# A helical minibinder against a YpoC-like protein

Our target was a YpoC-like domain-containing protein from Pontibacillus yanchengensis, possibly just one domain of it.

Target sequence: MYSIDSIDTWKKERDYIASLYKSRQNQKASSCMEKHIIGFIQSLYQLNEREYRDDASIHKDIEGFQYKPMNTVDRLTFIDHSKQHYHAYIQLDELYESLEKQFAKAKVLKKKDQS

The site was mostly helical, mixing hydrophobic side chains with charged ones. Against it stood a 65-residue minibinder.

Starting binder: MELTEEEKEERREEIVHFISGNMSKSREELKAALRALGYSDEEIDAAFEELAKLWKKFEKRIMAQ

The two are predicted to dock like this:
Amino acid sequence: MYSIDSIDTWKKERDYIASLYKSRQNQKASSCMEKHIIGFIQSLYQLNEREYRDDASIHKDIEGFQYKPMNTVDRLTFIDHSKQHYHAYIQLDELYESLEKQFAKAKVLKKKDQS
Amino acid sequence: MELTEEEKEERREEIVHFISGNMSKSREELKAALRALGYSDEEIDAAFEELAKLWKKFEKRIMAQ
């Protein structure tokens, strides 16, 4: 299941993932984290009304996006590289919060353009 | 000034650590702050090149799925 609701999917699963880290099931937590990192990227494309193209670099696409958290590529890089550790969970939660604010910002700006 | 490979790696790790703690800043703000701390442009570029390599490994992995 994927959707524009990747933020909601994260919110539903994040407590379970935190419990995996707390019980030292770090490999299982890391696998769950990878799913939500991919979901974040999918949601970011939806926010910017862009579709992923096989001939394009995700890095270059994100650089051109109007609505994105600060330092998105670098933050995702650090999160993926360190997802065996609980700190990556904290960073991903912050990044999803920032993404949610970007959706709210985009909604307001698109209403102004329609008026 | 010539640094050993160990000293170069140590300084690069310092830069990466600084970046990880300042992710709310833009890349240009990060570079300006690092220059103010005394790091050369070459050192700063090497740290960001390392990040770019990590991203490419990640991107290849998710695109292969």
């Amino acid at each position: 299941m994927y959707s524009i609701d990747s933020i909601d999917t994260w919110k539903k699963e994040r407590d379970y993932i935190a419990s995996l880290y707390k019980s030292r099931q770090n490999q299982k937590a890391s696998s769950c984290m990878e799913k939500h990192i991919i979901g974040f990227i999918q949601s970011l494309y939806q926010l910017n009304e862009r579709e992923y193209r096989d001939d394009a670099s995700i890095h270059k696409d994100i650089e051109g996006f109007q609505y994105k958290p600060m330092n998105t590529v670098d933050r995702l890089t650090f999160i993926d590289h360190s997802k065996q550790h609980y700190h990556a969970y904290i960073q991903l939660d912050e990044l999803y919060e920032s993404l949610e604010k970007q959706f709210a910002k985009a909604k307001v700006l698109k209403k102004k353009d329609q008026s | 000034m010539e640094l050993t490979e160990e000293e170069k790696e140590e300084r690069r790790e310092e830069i990466v650590h600084f970046i990880s703690g300042n992710m709310s800043k833009s890349r240009e703000e990060l570079k300006a702050a690092l220059r103010a701390l005394g790091y050369s442009d070459e050192e700063i570029d090497a740290a960001f090149e390392e990040l770019a390599k990590l991203w490419k490994k990640f991107e290849k992995r998710i695109m292969a799925q």

Every structure and outcome here was computed, and none was measured.

At the start, the binder's first helix leaned on target Phe78, the following loop met target Asn71, and the second helix reached target Asp74. The third helix ran from target Phe78 and His81 across Ile37, Ile38, Ile41 and Ile58. Each design added binder substitutions to the running best and was compared with it.

## The third helix and the loop

The first design combined p.Phe48Ala, p.Phe58His and p.Gln65Glu. Phe48 had grazed target Asp74, Phe58 had rested on target Ile37, Ile41 and Asp80, and Gln65 had hydrogen-bonded to target Glu34. With these changes, predicted affinity fell, and no reliable pose emerged. A polar ring against isoleucines, or an acid beside an acid, could have been responsible.

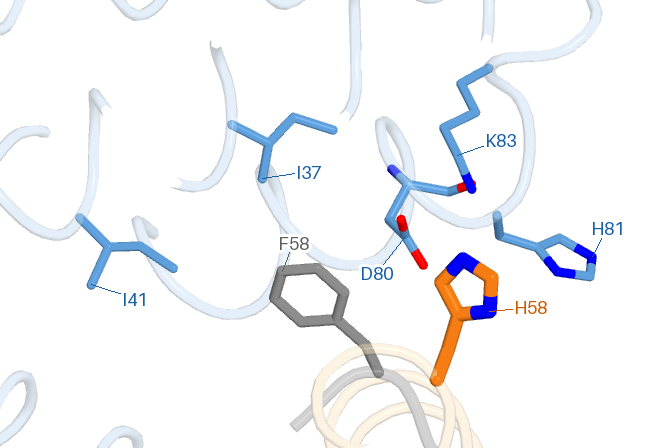
Here is p.Phe58His, laid onto the earlier pose near target Ile37, Ile41 and Asp80, with the old side chain gray, the new one orange and target residues blue. Throughout, dashed lines are the polar contacts of just the one model drawn; a bond that most other predictions lack is treated as absent in the text.

Leu54 lay against target His81. When p.Leu54Ser was introduced, predicted binding was essentially unchanged. Serine still touched that histidine, and binder Glu50 and Leu51 now reached it too, perhaps compensating for the smaller side chain. The starting design stayed.

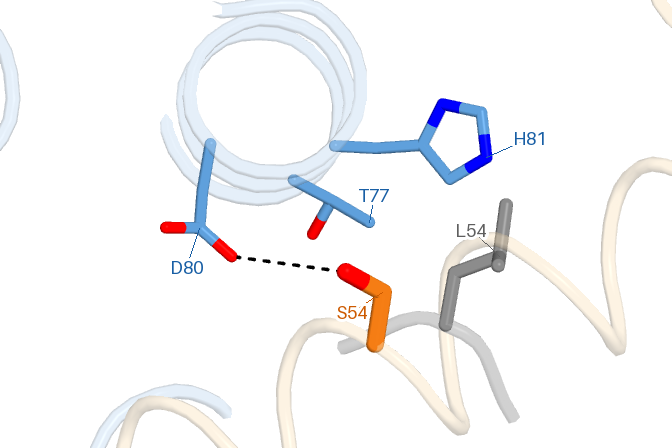
The substitution p.Leu54Ser is shown beside target Thr77, Asp80 and His81.

Next came p.Lys25Leu, p.Ser26Gln and p.Glu59Asp. Lys25 had made a backbone hydrogen bond to target Asn71, Ser26 had brushed target Met70 and Asn71, and Glu59 had touched target Ile58 and hydrogen-bonded to its backbone. My word for the prediction would be worse, with no dependable placement. Aspartate may have been too short to cover the isoleucine, though it was not tested alone.

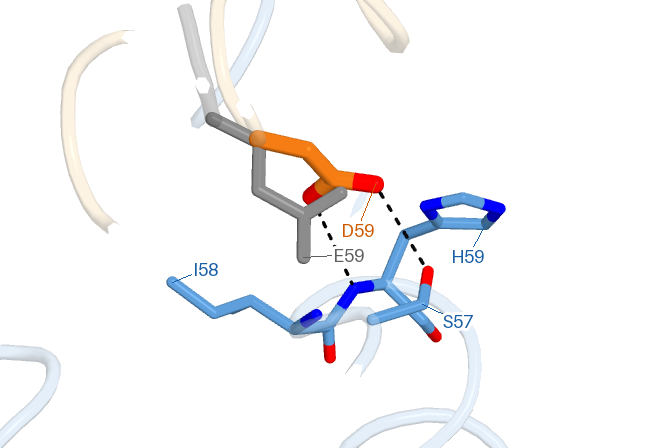
Target Ser57, Ile58 and His59 accompany p.Glu59Asp.

Another design joined p.Lys25Met, p.Leu51Phe and p.Phe58Leu, altering the Asn71 partner, a residue resting on target Phe78, and the ring over target Ile37 and Ile41. The modeled complex suggested no real change in binding. Met25 had no steady contact, Phe51 added target Thr77, and Leu58 met target Ile37, Leu76 and Asp80. Keeping both helix positions hydrophobic probably preserved the fit.

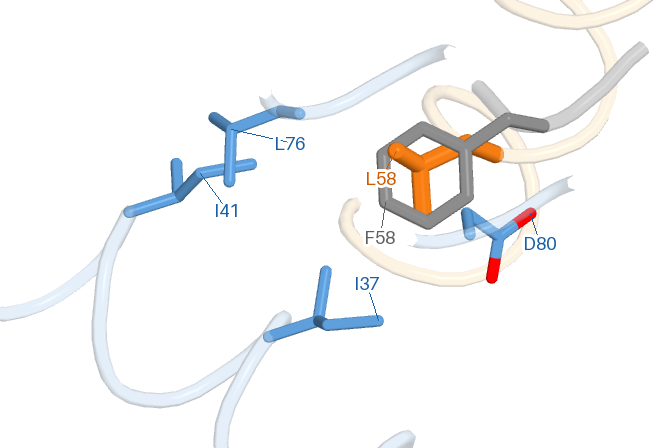
This view places p.Phe58Leu among target Ile37, Ile41, Leu76 and Asp80.

Through p.Ile62Trp, the binder changed a residue nestled against target Ile38 and Ile58. Its predicted affinity dropped, and its position became uncertain. The large indole probably did not fit between those branched side chains.

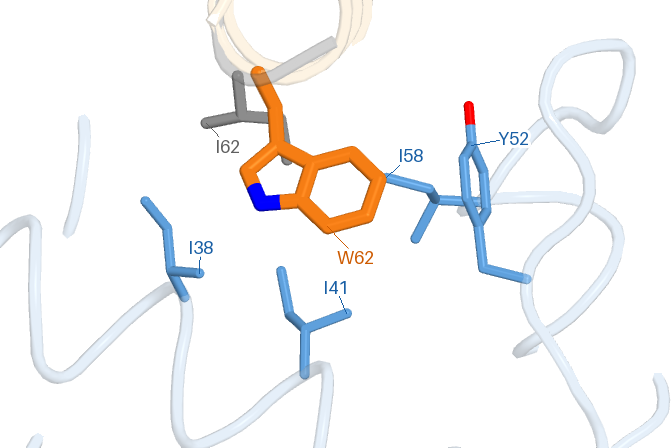
Target Ile38, Ile41, Tyr52 and Ile58 surround p.Ile62Trp.

## Around target Asn71, Asp74 and Phe78

Arg27 formed a salt bridge with target Asp74. When p.Arg27Asp went in, predicted binding weakened, leaving no trustworthy pose. This lone substitution swapped an attraction for a likely repulsion, suggesting that the charge pair mattered.

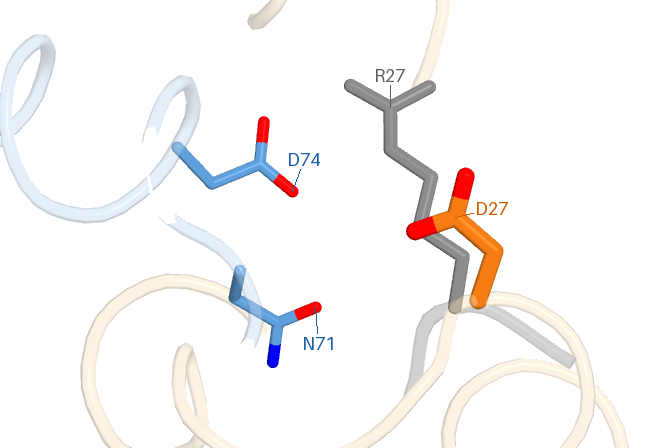
Laid onto the earlier pose, p.Arg27Asp appears with target Asn71 and Asp74.

Ser24 only skimmed target Met70 and Asn71. I would sum up the prediction for p.Ser24Met as neutral. Methionine also grazed target Arg75, but apparently buried too little surface to help.

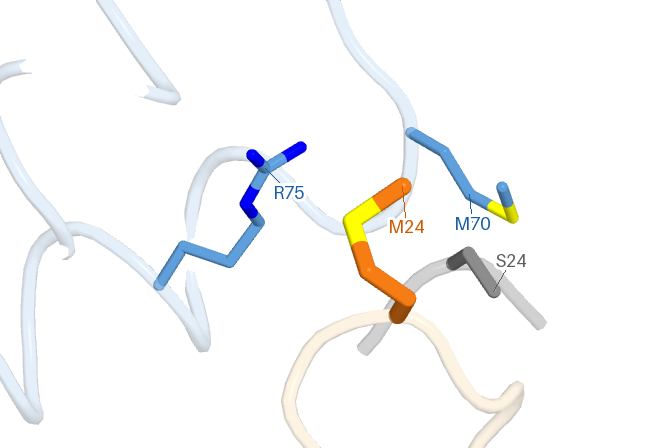
The substitution p.Ser24Met is drawn with target Met70 and Arg75.

Then came p.Leu54Phe, p.Arg61Pro and p.Gln65Glu. Leu54 had touched target His81, and Gln65 target Glu34. Arg61 had formed salt bridges with target Glu34 and Asp80, despite the like charge of target Lys83 nearby. Modeling suggested looser binding, without a settled pose. Proline removes that positive charge and disrupts helices, making it a plausible suspect among the three.

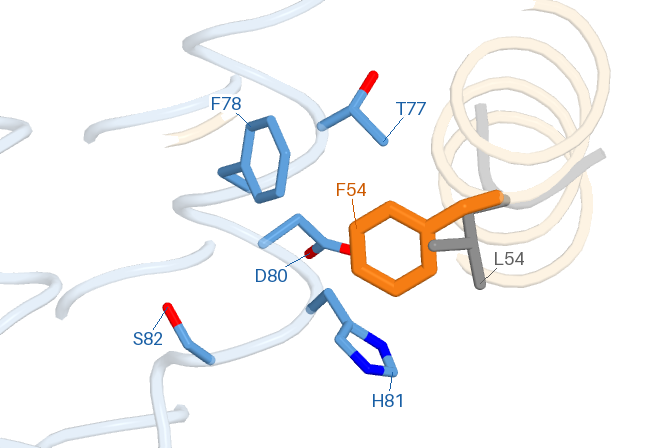
On the earlier pose, p.Leu54Phe is shown near target Thr77, Phe78 and His81.

With p.Ile19Val, p.Leu51Asn and p.Leu54His, the binder changed two residues touching target Phe78 and one touching target His81. Predicted affinity declined, and no convincing complex formed. Smaller or more polar neighbors may have left the phenylalanine poorly covered.

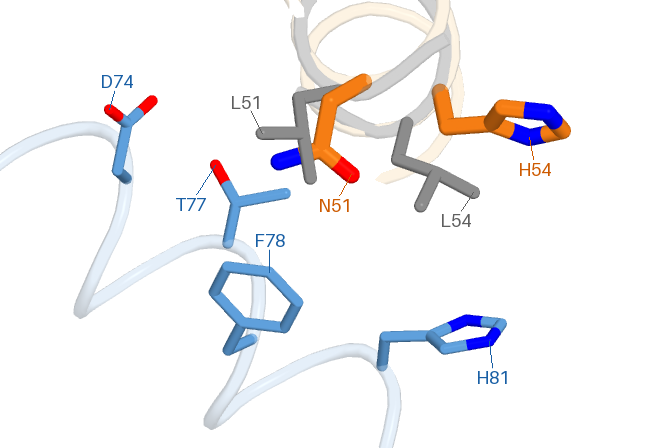
Both p.Leu51Asn and p.Leu54His are laid onto the earlier pose near target Phe78 and His81.

Lys8, in the first helix, had no steady target contact. Introducing p.Lys8Arg left predicted binding about the same. Arginine found no partner either, as expected so far from the site.

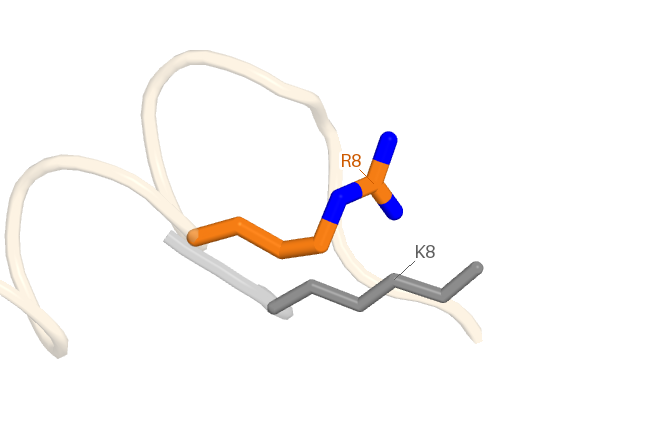
The substitution p.Lys8Arg has no target residue close enough to draw.

Met23, in the loop, touched target Arg75 and Phe78 and made a backbone hydrogen bond to target Asn71. In a word, the prediction for p.Met23Leu was neutral. Leucine traded Phe78 for target Gln91 while keeping the other contacts, so a similar hydrophobic side chain seemed sufficient.

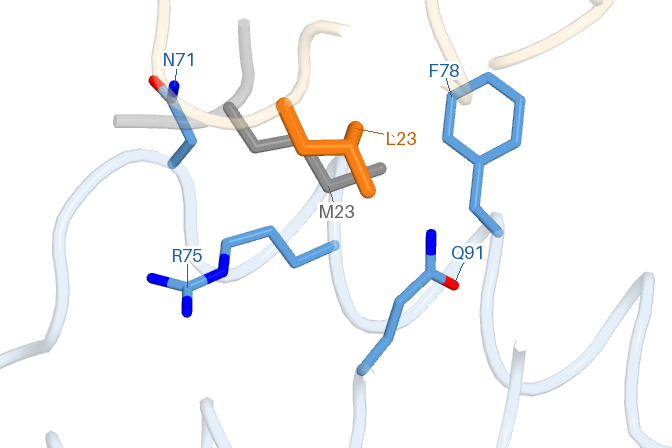
Target Asn71, Arg75, Phe78 and Gln91 frame p.Met23Leu.

The next design carried p.Ser20Met, p.Ser26Ile and p.Arg27Tyr. Ser20 had rested on target Phe78, Ser26 had brushed target Met70 and Asn71, and Arg27 had paired with target Asp74. Modeling pointed to looser binding and gave no firm placement. Losing the salt bridge again was a likely contributor, though crowding at position 20 was also possible.

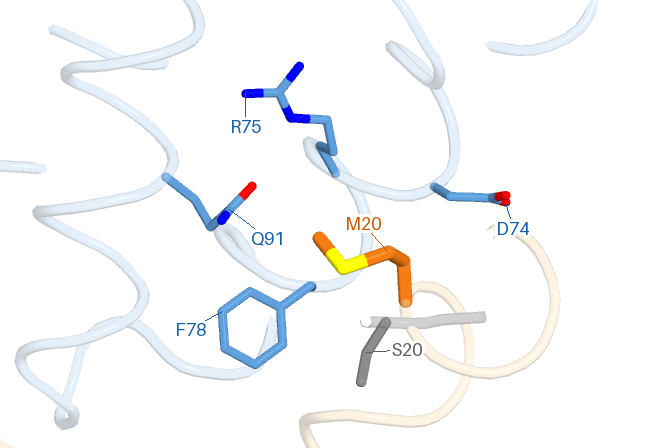
Here p.Ser20Met appears with target Asp74, Arg75 and Phe78.

## Along the third helix

Through p.Phe58Asp, p.Arg61Ala and p.Gln65Glu, the binder altered its contact with target Ile37 and Ile41 and its links to target Glu34 and Asp80. Predicted affinity fell, with the pose unresolved. Adding two acids and removing an arginine probably suited this acidic patch badly.

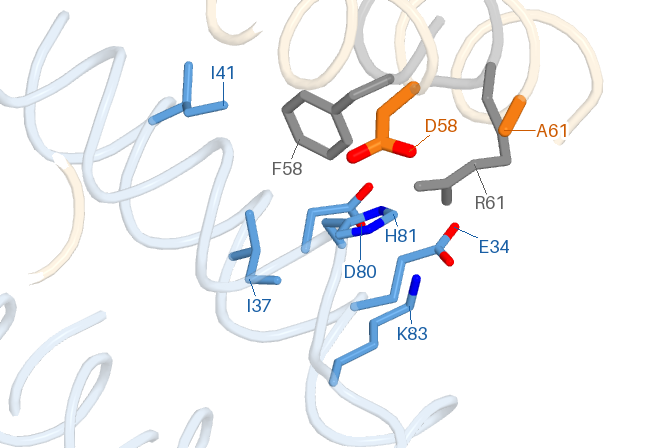
Laid onto the earlier pose, p.Phe58Asp and p.Arg61Ala appear with target Glu34, Ile37 and Asp80.

The substitutions p.Lys25Tyr, p.Phe48Met and p.Arg61His involved residues facing target Asn71, Asp74 and the Glu34–Asp80 pair, respectively. When they were introduced, predicted binding weakened, and no reliable pose remained. Histidine, shorter and mostly uncharged, probably could not bridge both acids. The starting design was still the running best.

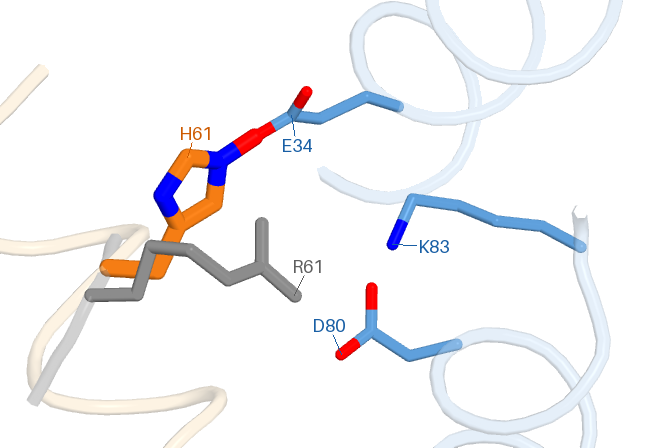
Target Glu34, Asp80 and Lys83 are drawn around p.Arg61His.

Next were p.Phe48Tyr, p.Phe58Met and p.Glu59Leu. Phe48 had grazed target Asp74, Phe58 had covered target Ile37, Ile41 and Asp80, and Glu59 had met target Ile58 through packing and a hydrogen bond. I would call the prediction far better, and all three were carried forward. Tyr48 still only grazed Asp74, Met58 kept just Asp80, and Leu59 lay on Ile58 without the hydrogen bond. Binder Ile62 shifted from target Ile58 to Glu34. Leucine may have suited its hydrophobic neighbor better than a charged residue did, but the contacts did not explain so large a gain, and no substitution was isolated.

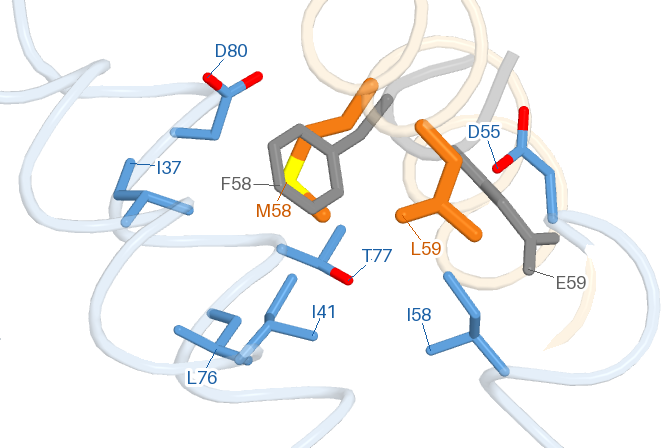
Together, p.Phe58Met and p.Glu59Leu are shown with target Ile37, Ile58 and Asp80.

In this new running best, Trp55 sat among target Ile58, His59, Ile62, Val73 and Leu76. The modeled complex suggested that p.Trp55Phe tightened binding greatly, and it was kept. Phenylalanine retained all those partners except Ile62. Elsewhere, binder Lys56 gained target His59, Met58 gained target Ile37, and Met63 gained target Ile38. The smaller ring may have let the whole helix settle closer.

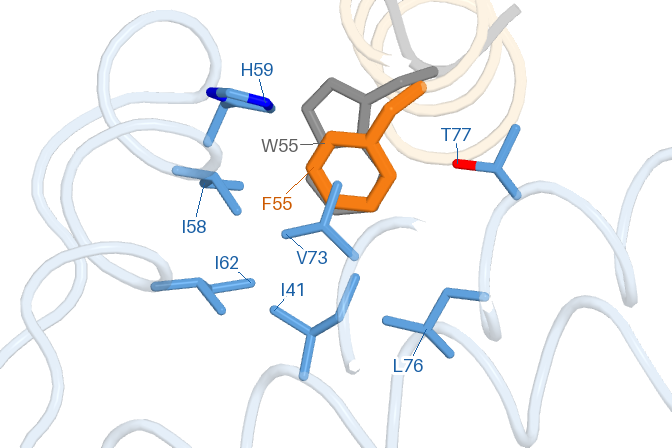
The substitution p.Trp55Phe is shown among target Ile58, His59, Val73 and Leu76.

Through p.Ala52Glu, the binder changed a small residue touching target His59. Predicted affinity held steady, so alanine stayed. Glutamate kept the contact without adding a salt bridge, suggesting spare room but little to gain.

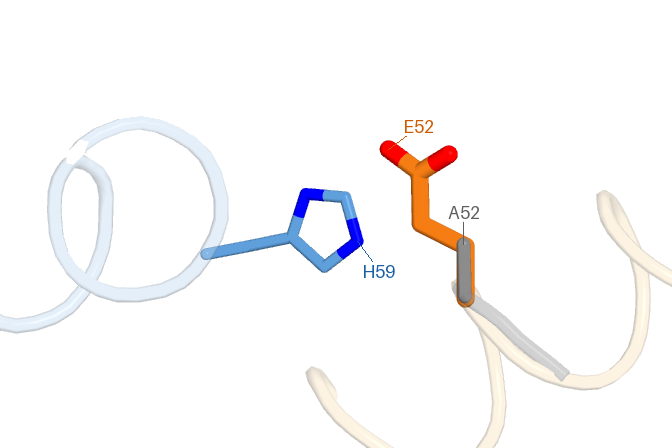
Target His59 is drawn beside p.Ala52Glu.

Tyr48 skimmed target Asp74, Leu51 rested on target Phe78, and Arg61 bridged target Glu34 and Asp80. When p.Tyr48His, p.Leu51Ser and p.Arg61His were introduced, predicted binding weakened sharply, with no credible pose. Hydrophobic cover and charge pairing were probably lost together, and their shares could not be separated.

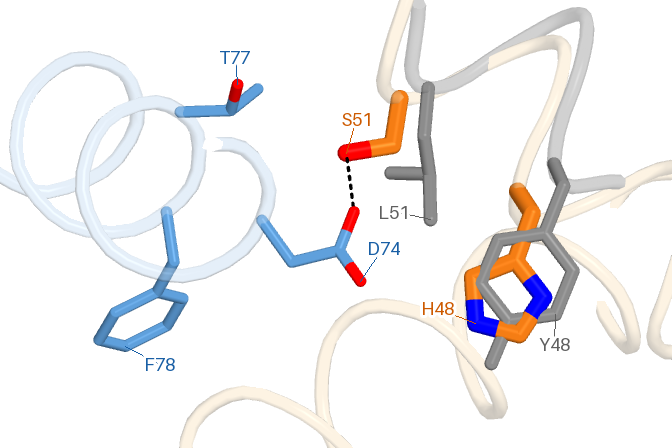
Both p.Leu51Ser and p.Tyr48His appear with target Asp74, Thr77 and Phe78.

Binder Ile62 now touched target Glu34 and Ile38. My word for the prediction on p.Ile62Val would be worse. Valine kept both partners, although binder Leu54 lost target His81. Taken with the tryptophan result, this suggested a space sized for isoleucine.

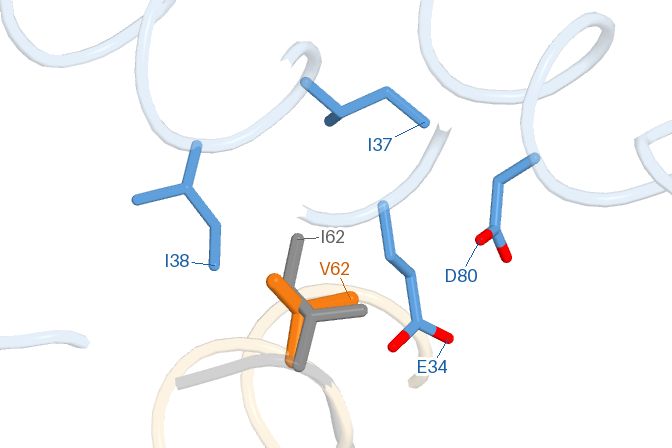
Target Glu34, Ile37 and Ile38 surround p.Ile62Val.

## The whole interface

The overall best carried p.Phe48Tyr, p.Trp55Phe, p.Phe58Met and p.Glu59Leu. It was predicted to bind far better than the starting design, with a confidently modeled interface.

Final binder: MELTEEEKEERREEIVHFISGNMSKSREELKAALRALGYSDEEIDAAYEELAKLFKKMLKRIMAQ

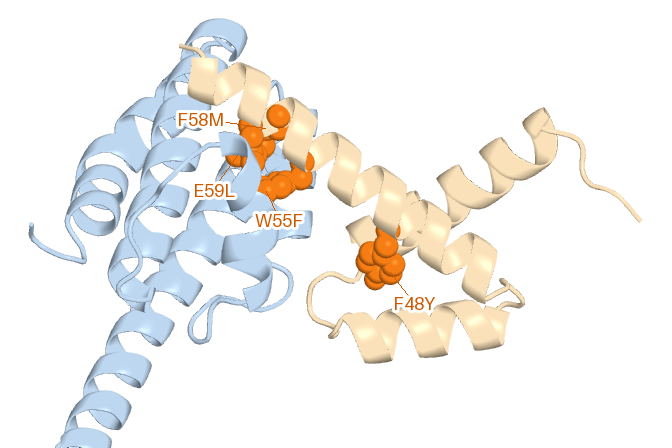
The final complex shows the target in pale blue, the binder in pale orange, and side chains differing from the start as orange spheres.

So what did this target want? The predictions favored a hydrophobic face on the binder's third helix, with carefully sized side chains. That meant phenylalanine over tryptophan at 55, against target Ile58, His59, Val73 and Leu76, and isoleucine at 62, against target Ile38. Methionine at 58 and leucine at 59 were favored as a package with tyrosine at 48.

They also favored keeping target Phe78 covered by binder Val16, Ile19, Ser20 and a hydrophobic residue at 51, with Arg27 facing target Asp74 and Arg61 between target Glu34 and Asp80. Binder positions 8, 23, 24, 52 and 54 each tolerated a lone substitution.

The predictions disfavored an acid at 27 and either tryptophan or valine at 62. On evidence from combined substitutions only, they also argued against polar residues at 51 or 58, glutamate at 65, and giving up Arg61.